Editing a nanobody against cytochrome C554

The starting design was a 117-residue nanobody (VHH) modelled against cytochrome C554 from the Bacteroidota/Chlorobiota group. All structures and effects on binding described here came from structure prediction, not from laboratory measurement.

Target sequence: MKKALMFLLTLVFMVPAAAQNKFVGTNTCACHNLPKQGKQVDVWKKSKHAGSFETLKSAKAAEFAKAKNIAGAPSEAKECLDCHTTGYGEAADKTFKMEQGVQCEACHGAASGYKAIHNKPENKEKAVAAGLIAKPTEKSCLSCHNSKMHEVKAFDYKKMWEEIKHPAPKG

Starting nanobody: QVQLVESGGGLVQAGDSLRLSCAASGRITDEYILGWFRQAPGKERERVASIDGDDDSTDYADSVKGRFTISRDNAKRTLYLQMNTLKPEDTAVYYCAAQQPGRSIYWGQGTQVTVSS

The two are predicted to dock like this:
Amino acid sequence: MKKALMFLLTLVFMVPAAAQNKFVGTNTCACHNLPKQGKQVDVWKKSKHAGSFETLKSAKAAEFAKAKNIAGAPSEAKECLDCHTTGYGEAADKTFKMEQGVQCEACHGAASGYKAIHNKPENKEKAVAAGLIAKPTEKSCLSCHNSKMHEVKAFDYKKMWEEIKHPAPKG
Amino acid sequence: QVQLVESGGGLVQAGDSLRLSCAASGRITDEYILGWFRQAPGKERERVASIDGDDDSTDYADSVKGRFTISRDNAKRTLYLQMNTLKPEDTAVYYCAAQQPGRSIYWGQGTQVTVSS
């Protein structure tokens, strides 16, 4: 009886703890700003995504929030932050800066588990298990580019992709 | 909040087939990428197969292509993994997972698959 109870407690204690992956922020992706990587971080910095949090500080954002009956500053409102930053409400490392807007991890997944291993082809499936989304789809865009908060015309994925893509240079 | 529960694991012989099921609760929408992952003893967890909730496009690890098939039934909120021609190297704990871009991955508790030679 007592030995069987100890075995049960041991089994519960040994449940593997899959640590929640954390958002680590664009500042930790420096390898993607090398010329051979196409300076992808610089390309992102020029995009409207990088400025999306700052738009919440504008008078226009305050007027919009008021018209939608959103309490408090837009830069502090969950309804706005869900799309104007990255991983709002999710686990984040100290390196993460929500003020940098819609960052790499908004599309590619929280990187704490994959950033160190994803550069080797043999780690592809482990990197995916660690949260990597290597090829975001149109539906990833529609999670924010919908008519829930802002009226959105029919989303033209092909056109919008051309505005934000950050390819590596050809060979 | 998403909760995932796997079933269908067990002990089988090499060459056998198994079908894993993953019952999802809560709001699994077309926005999710759904997948099966596995963790062999002493190894890191790795993807086996994934399916995009939007267009049902699939991706498979090279080690399982042609043998495993991922599918889903939206009406039942169930994800499946059909595993044919099982090999001893397929022995692992298999996990169901759901992910939205920009969010954490939701994991099931896992189901053991053991393939004896």

Residues are numbered sequentially along each chain, not by an antibody scheme. The nanobody used both its framework and its loops. Framework residues F37, E44, R45, E46, R47 and A61 lay against a helix bearing target E125, K126, V128 and A129. In CDR1 and CDR2, D30 and D54 met target K139, I33 touched target I133, and D52 hydrogen-bonded to target T137. CDR3 spanned a surface that included target Q20, E90, A106, G131 and S140. Each round edited the best design so far, called the reference.

1. The first round changed I to W at position 33, D to W at position 54 and S to E at position 104. I33 had rested on target I133 and D54 on target K139, while S104 in CDR3 had hydrogen-bonded to target Q20 and E90. Predicted affinity was far lower, and the edits were dropped. The variant had no reliable pose. Bulky tryptophans or a new acid beside target E90 could have been responsible.

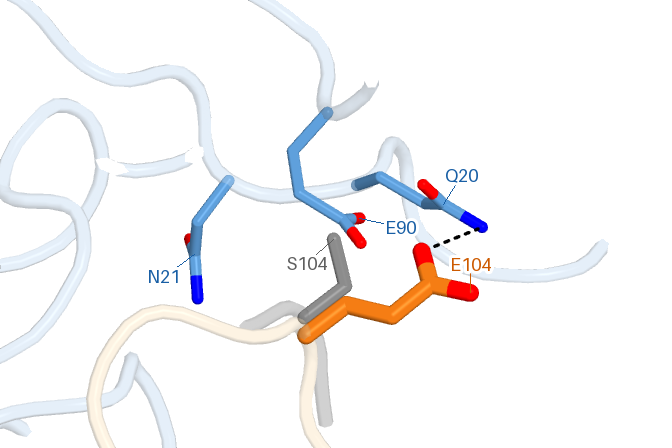
S to E at position 104 near target Q20, N21 and E90, with the old side chain gray, the new one orange and target residues blue. Throughout, dashed lines are the polar contacts of just the one model drawn; the text follows the consensus of the predictions, so the two can differ.

2. Next came G to L at position 102, in CDR3, where the glycine had made a backbone hydrogen bond with the backbone of target A106. The variant ranked far lower than the reference and could not be placed on the target with confidence. A branched, nonpolar side chain may have been a poor match for nearby target D82 and S143.

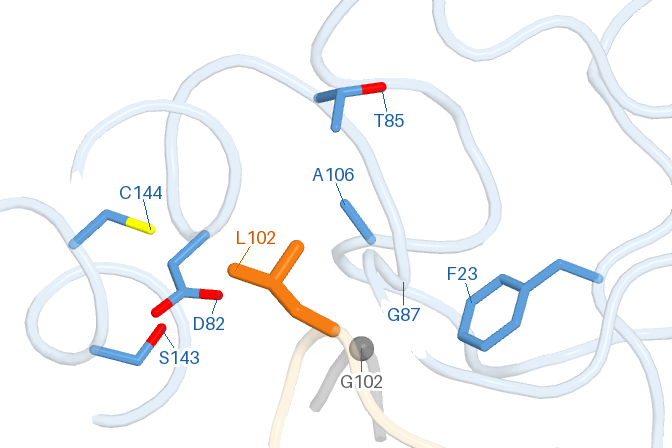
G to L at position 102, with target D82, A106, S143 and C144.

3. The same glycine, bonded to target A106, was edited again: G to R at position 102. This design was predicted to bind more tightly and became the reference. R102 formed a salt bridge with target D82, hydrogen-bonded to the backbones of target D82 and S143 and to the serine's side chain, and lay against target A106, S143 and C144. Arginine probably suited the site because its long stem could pack while its charged tip reached polar partners. Elsewhere, the D30 backbone gained a hydrogen bond to target K139 and P101 reached target S143. I33 lost contact with target I133, and D52 and Q99 lost their hydrogen bonds to target T137 and G131.

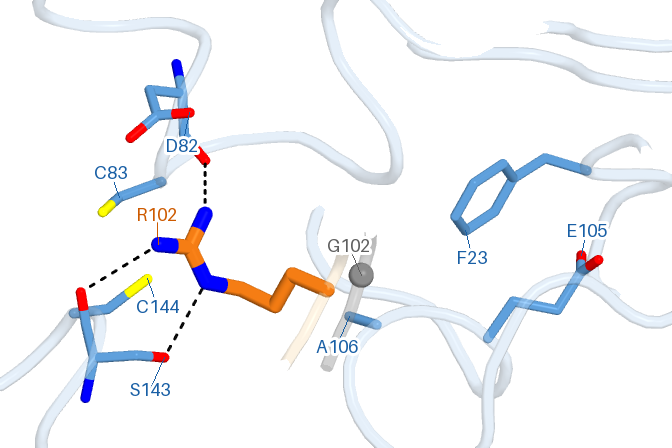
G to R at position 102, among target D82, C83, A106, S143 and C144.

4. This round combined E to H at position 31, I to V at position 105 and Y to W at position 106. E31 in CDR1 had only grazed target K139; in CDR3, I105 had packed against target G131 and Y106 had no stable partner. The set was predicted to diminish binding greatly and was discarded. Neither H31 nor W106 held a contact, and V105 merely brushed target Q20. I33 regained target I133, but D30 lost its backbone bond to target K139. That loss and the missing packing at position 105 may both have contributed.

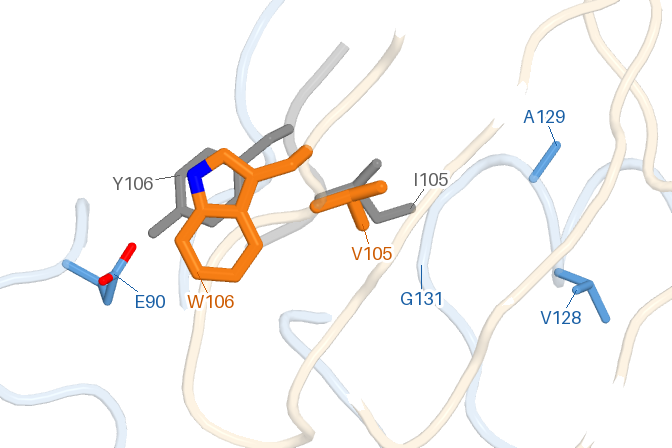
I to V at position 105 and Y to W at position 106, with target E90, V128, A129 and G131.

5. The edits were D to Y at position 54, R to H at position 103 and I to V at position 105. D54 had touched target K139 and I105 target G131, while R103 in CDR3 had formed a salt bridge with target D82 and leaned on target E90. Predicted affinity fell far below that of the reference, and no dependable pose emerged. Histidine, shorter and mostly neutral, would plausibly serve those acids less well, though its effect was not isolated.

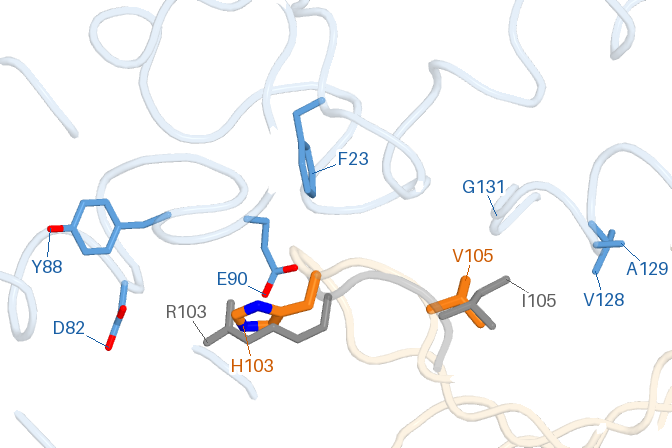
R to H at position 103 and I to V at position 105, near target D82, Y88, E90 and G131.

6. A single CDR1 edit followed, D to M at position 30, where the backbone had hydrogen-bonded to target K139. It was predicted to be severely damaging and was not kept. The pose became uncertain. Methionine can make the same backbone bond, so that contact did not explain the result; removing a negative charge near the lysine might.

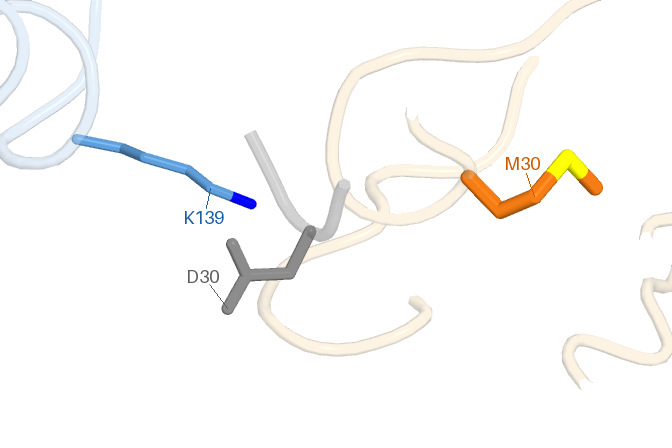
D to M at position 30 beside target K139, with the variant laid onto the earlier design's pose.

7. In CDR3, Q to I at position 99 replaced a glutamine that had rested against target I133. The variant was predicted to bind far more weakly, so the reference stayed. With no trustworthy pose, the cause remained unclear. Isoleucine branches close to the backbone and may have fitted the base of the loop poorly, despite having a hydrophobic neighbour on the target.

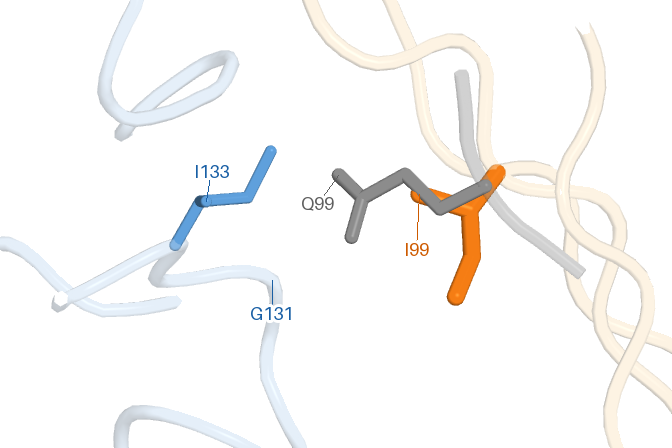
Q to I at position 99, with target G131 and I133.

8. Three CDR3 edits came together: P to R at position 101, S to G at position 104 and Y to E at position 106. P101 had sat against target S140 and S143, S104 had bonded to target Q20 and E90, and Y106 had made no lasting contact. The design ranked lower and was set aside. R101 hydrogen-bonded to target T137 and packed against target K139 and S140, while G104 and E106 had no steady partners. D30 traded its backbone bond for a salt bridge with target K139, but R102 lost its salt bridge with target D82 and its bond to the target S143 backbone. The losses in CDR3 probably outweighed the gains.

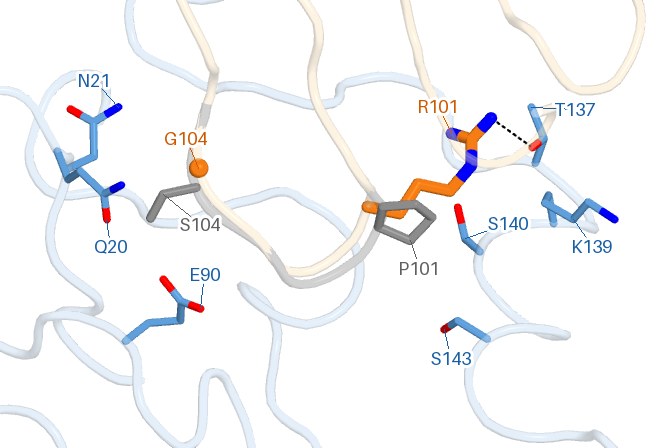
P to R at position 101 and S to G at position 104, with target Q20, E90, T137, K139 and S140.

9. This round changed G to A at position 53, Q to R at position 99 and S to P at position 104. G53 in CDR2 had skimmed target K139, Q99 had touched target I133, and S104 had bonded to target Q20 and E90. Predicted affinity was lower, and the reference was retained. A53 still only skimmed the lysine, R99 added a hydrogen bond to the target G131 backbone, and P104 packed against target F23 and E90. R103 and Y106 also gained polar contacts with target E90. However, framework F37, R45 and E46 lost packing against target V128, A129 and E125, respectively, suggesting that the loop's gains came at the framework's expense.

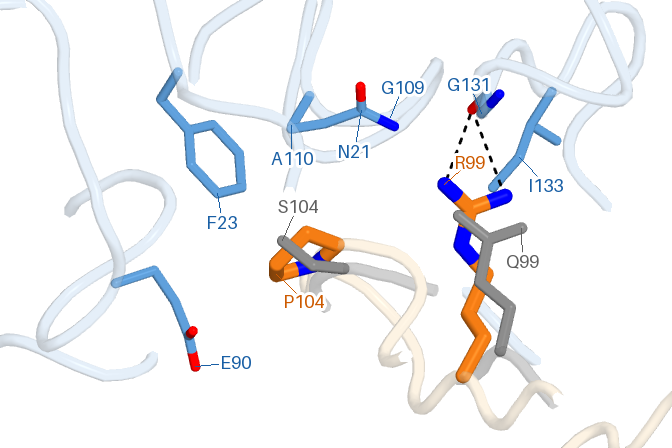
S to P at position 104 and Q to R at position 99, with target F23, E90, G131 and I133.

10. The next variant carried D to T at position 52, R to A at position 102 and S to G at position 104. In the reference, D52 had a salt bridge with target K139, R102 engaged target D82, A106, S143 and C144, and S104 bonded to target Q20 and E90. The variant ranked far lower and was dropped. No convincing complex was modelled. Alanine could not supply arginine's charge or reach, a likely cost, although the other edits may have added to it.

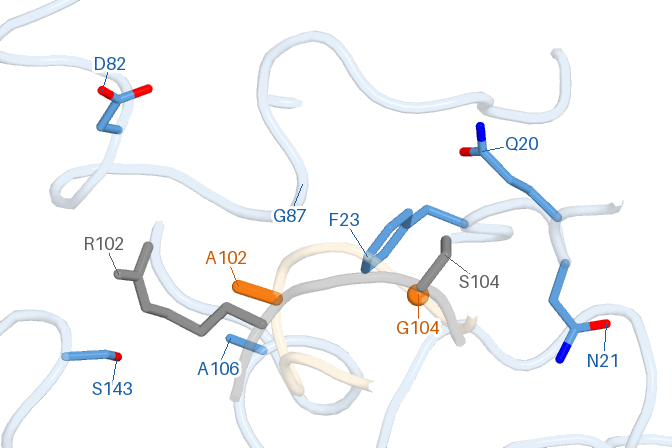
R to A at position 102 and S to G at position 104, near target Q20, D82, A106 and S143.

11. CDR3 then received R to K at position 102, S to N at position 104 and I to T at position 105. R102 had held target D82 and S143, S104 target Q20 and E90, and I105 target G131. Together the edits were predicted to diminish binding sharply, and none was kept. The pose was unresolved. Lysine retains the charge but lacks arginine's broad hydrogen-bonding tip, so charge alone may have been insufficient; the accompanying edits left this unproven.

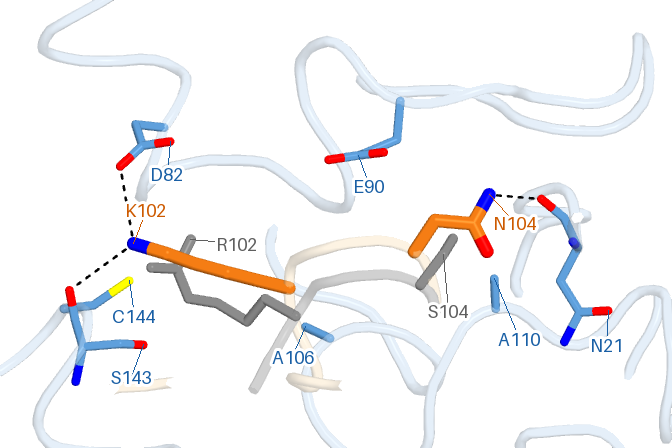
R to K at position 102 and S to N at position 104, with target N21, D82, E90 and S143.

12. This round joined D to F at position 30, L to M at position 34 and R to L at position 102. The D30 backbone had bonded to target K139, L34 in CDR1 had no regular target contact, and R102 had bridged target D82 and S143. Predicted affinity was far below that of the reference, with no reliable placement. Leucine at position 102 had already fared badly alone, and losing the acid at position 30 may have compounded the problem.

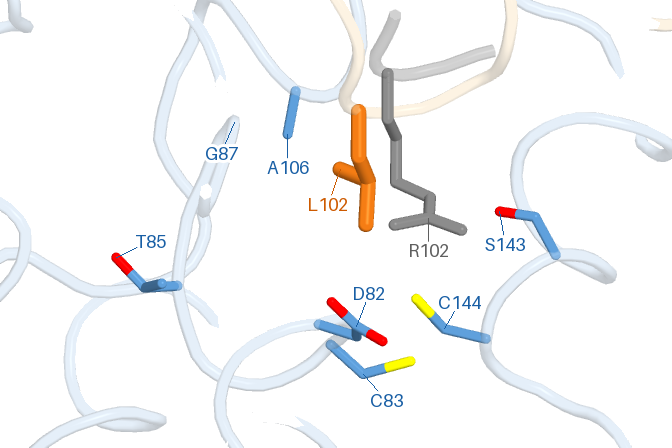
R to L at position 102, among target D82, A106, S143 and C144.

13. The edit D to Y at position 30 was made alone, again replacing the aspartate whose backbone bonded to target K139. The design was predicted to bind much more weakly and was rejected. Y30 made no persistent contact, although Q99 recovered its bond to the target G131 backbone. Methionine, phenylalanine and tyrosine had all appeared here in much lower-ranked designs, consistent with a preference for a small acidic residue.

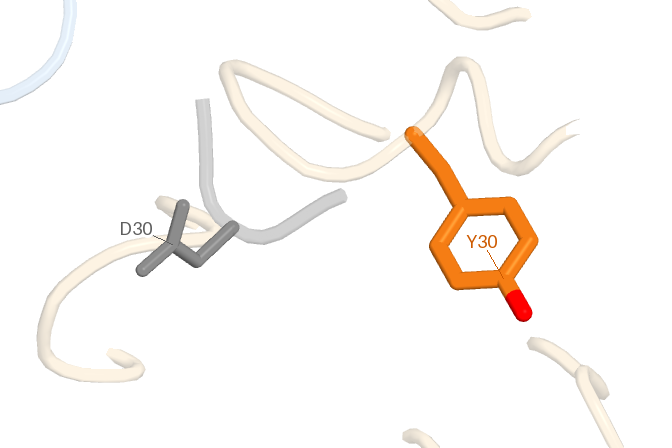
D to Y at position 30, with the old binder laid onto the new pose and no target residue close enough to draw.

14. Within CDR3, P to L at position 101 replaced the proline lying against target S140 and S143. This ranked far lower, leaving the reference unchanged. No pose was firm enough to interpret. Proline's restricted backbone may have helped position neighbouring R102, which would also fit the contacts that residue lost in round 8.

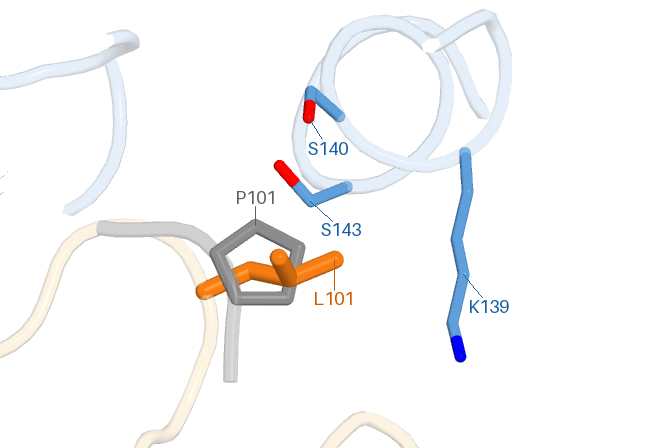
P to L at position 101, with target K139, S140 and S143.

15. Another single edit, S to F at position 104, removed the hydroxyl that had bonded to target Q20 and E90. It was predicted to be highly damaging and was not carried forward. The nanobody's placement became doubtful. A rigid aromatic ring may have been too large to fit there and compensate for the lost hydrogen bonds.

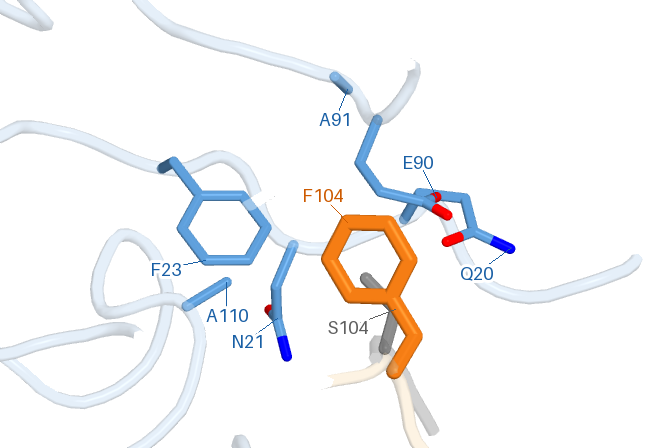
S to F at position 104, near target Q20, N21, F23 and E90.

16. This round combined E to D at position 31, D to I at position 52 and S to L at position 104. E31 had grazed target K139, D52 had formed a salt bridge with it, and S104 had bonded to target Q20 and E90. The combination was predicted to boost binding and became the reference. D31 packed against target K139, I52 only brushed target T137, and L104 settled against target N21, F23 and E90. D30 exchanged its backbone bond for packing and a salt bridge with target K139, and I33 regained target I133. Leucine may have fitted where phenylalanine could not, while CDR1 took over the pairing with the lysine, but no single edit could be credited.

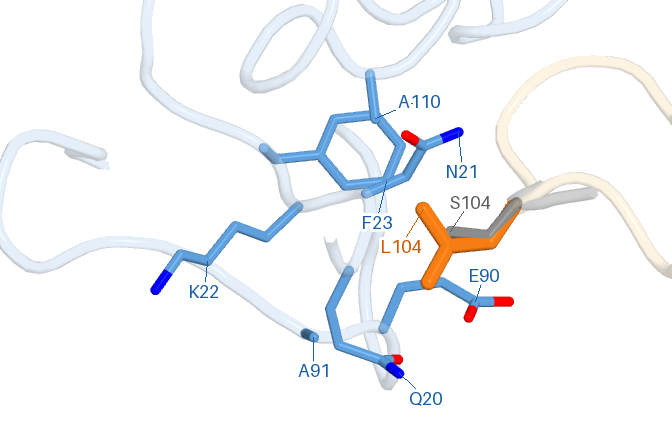
S to L at position 104, near target Q20, N21, F23 and E90.

The design from round 16 was the best overall, ranking far higher than the start, with a confidently predicted interface. It carried E to D at position 31, D to I at position 52, G to R at position 102 and S to L at position 104.

Final nanobody: QVQLVESGGGLVQAGDSLRLSCAASGRITDDYILGWFRQAPGKERERVASIIGDDDSTDYADSVKGRFTISRDNAKRTLYLQMNTLKPEDTAVYYCAAQQPRRLIYWGQGTQVTVSS

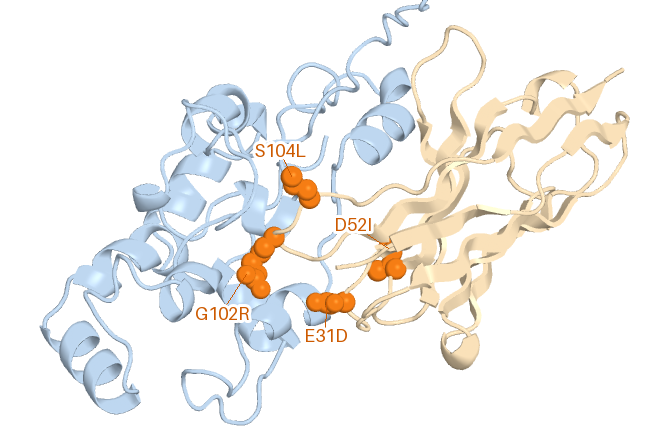
The whole final complex, with the target pale blue, the binder pale orange and side chains that differ from the start as orange spheres.

The predictions most clearly favored arginine at binder position 102, reaching target D82 and S143, the only gain isolated by a single edit. Around it, they favored keeping proline at 101 and glutamine at 99, and in CDR1 aspartate at 30 near target K139. Support for D31, I52, I105, a positive R103 between target D82 and E90, and an aliphatic L104 against target F23 came only from combined edits. The framework contacts with the target helix from E125 to A129 persisted in the final design, though those framework positions were never edited.

The predictions disfavored large uncharged residues at binder position 30, isoleucine at 99, leucine at 101 or 102, and phenylalanine at 104. They also went against designs that added new contacts while loosening the hold of R102 or the framework.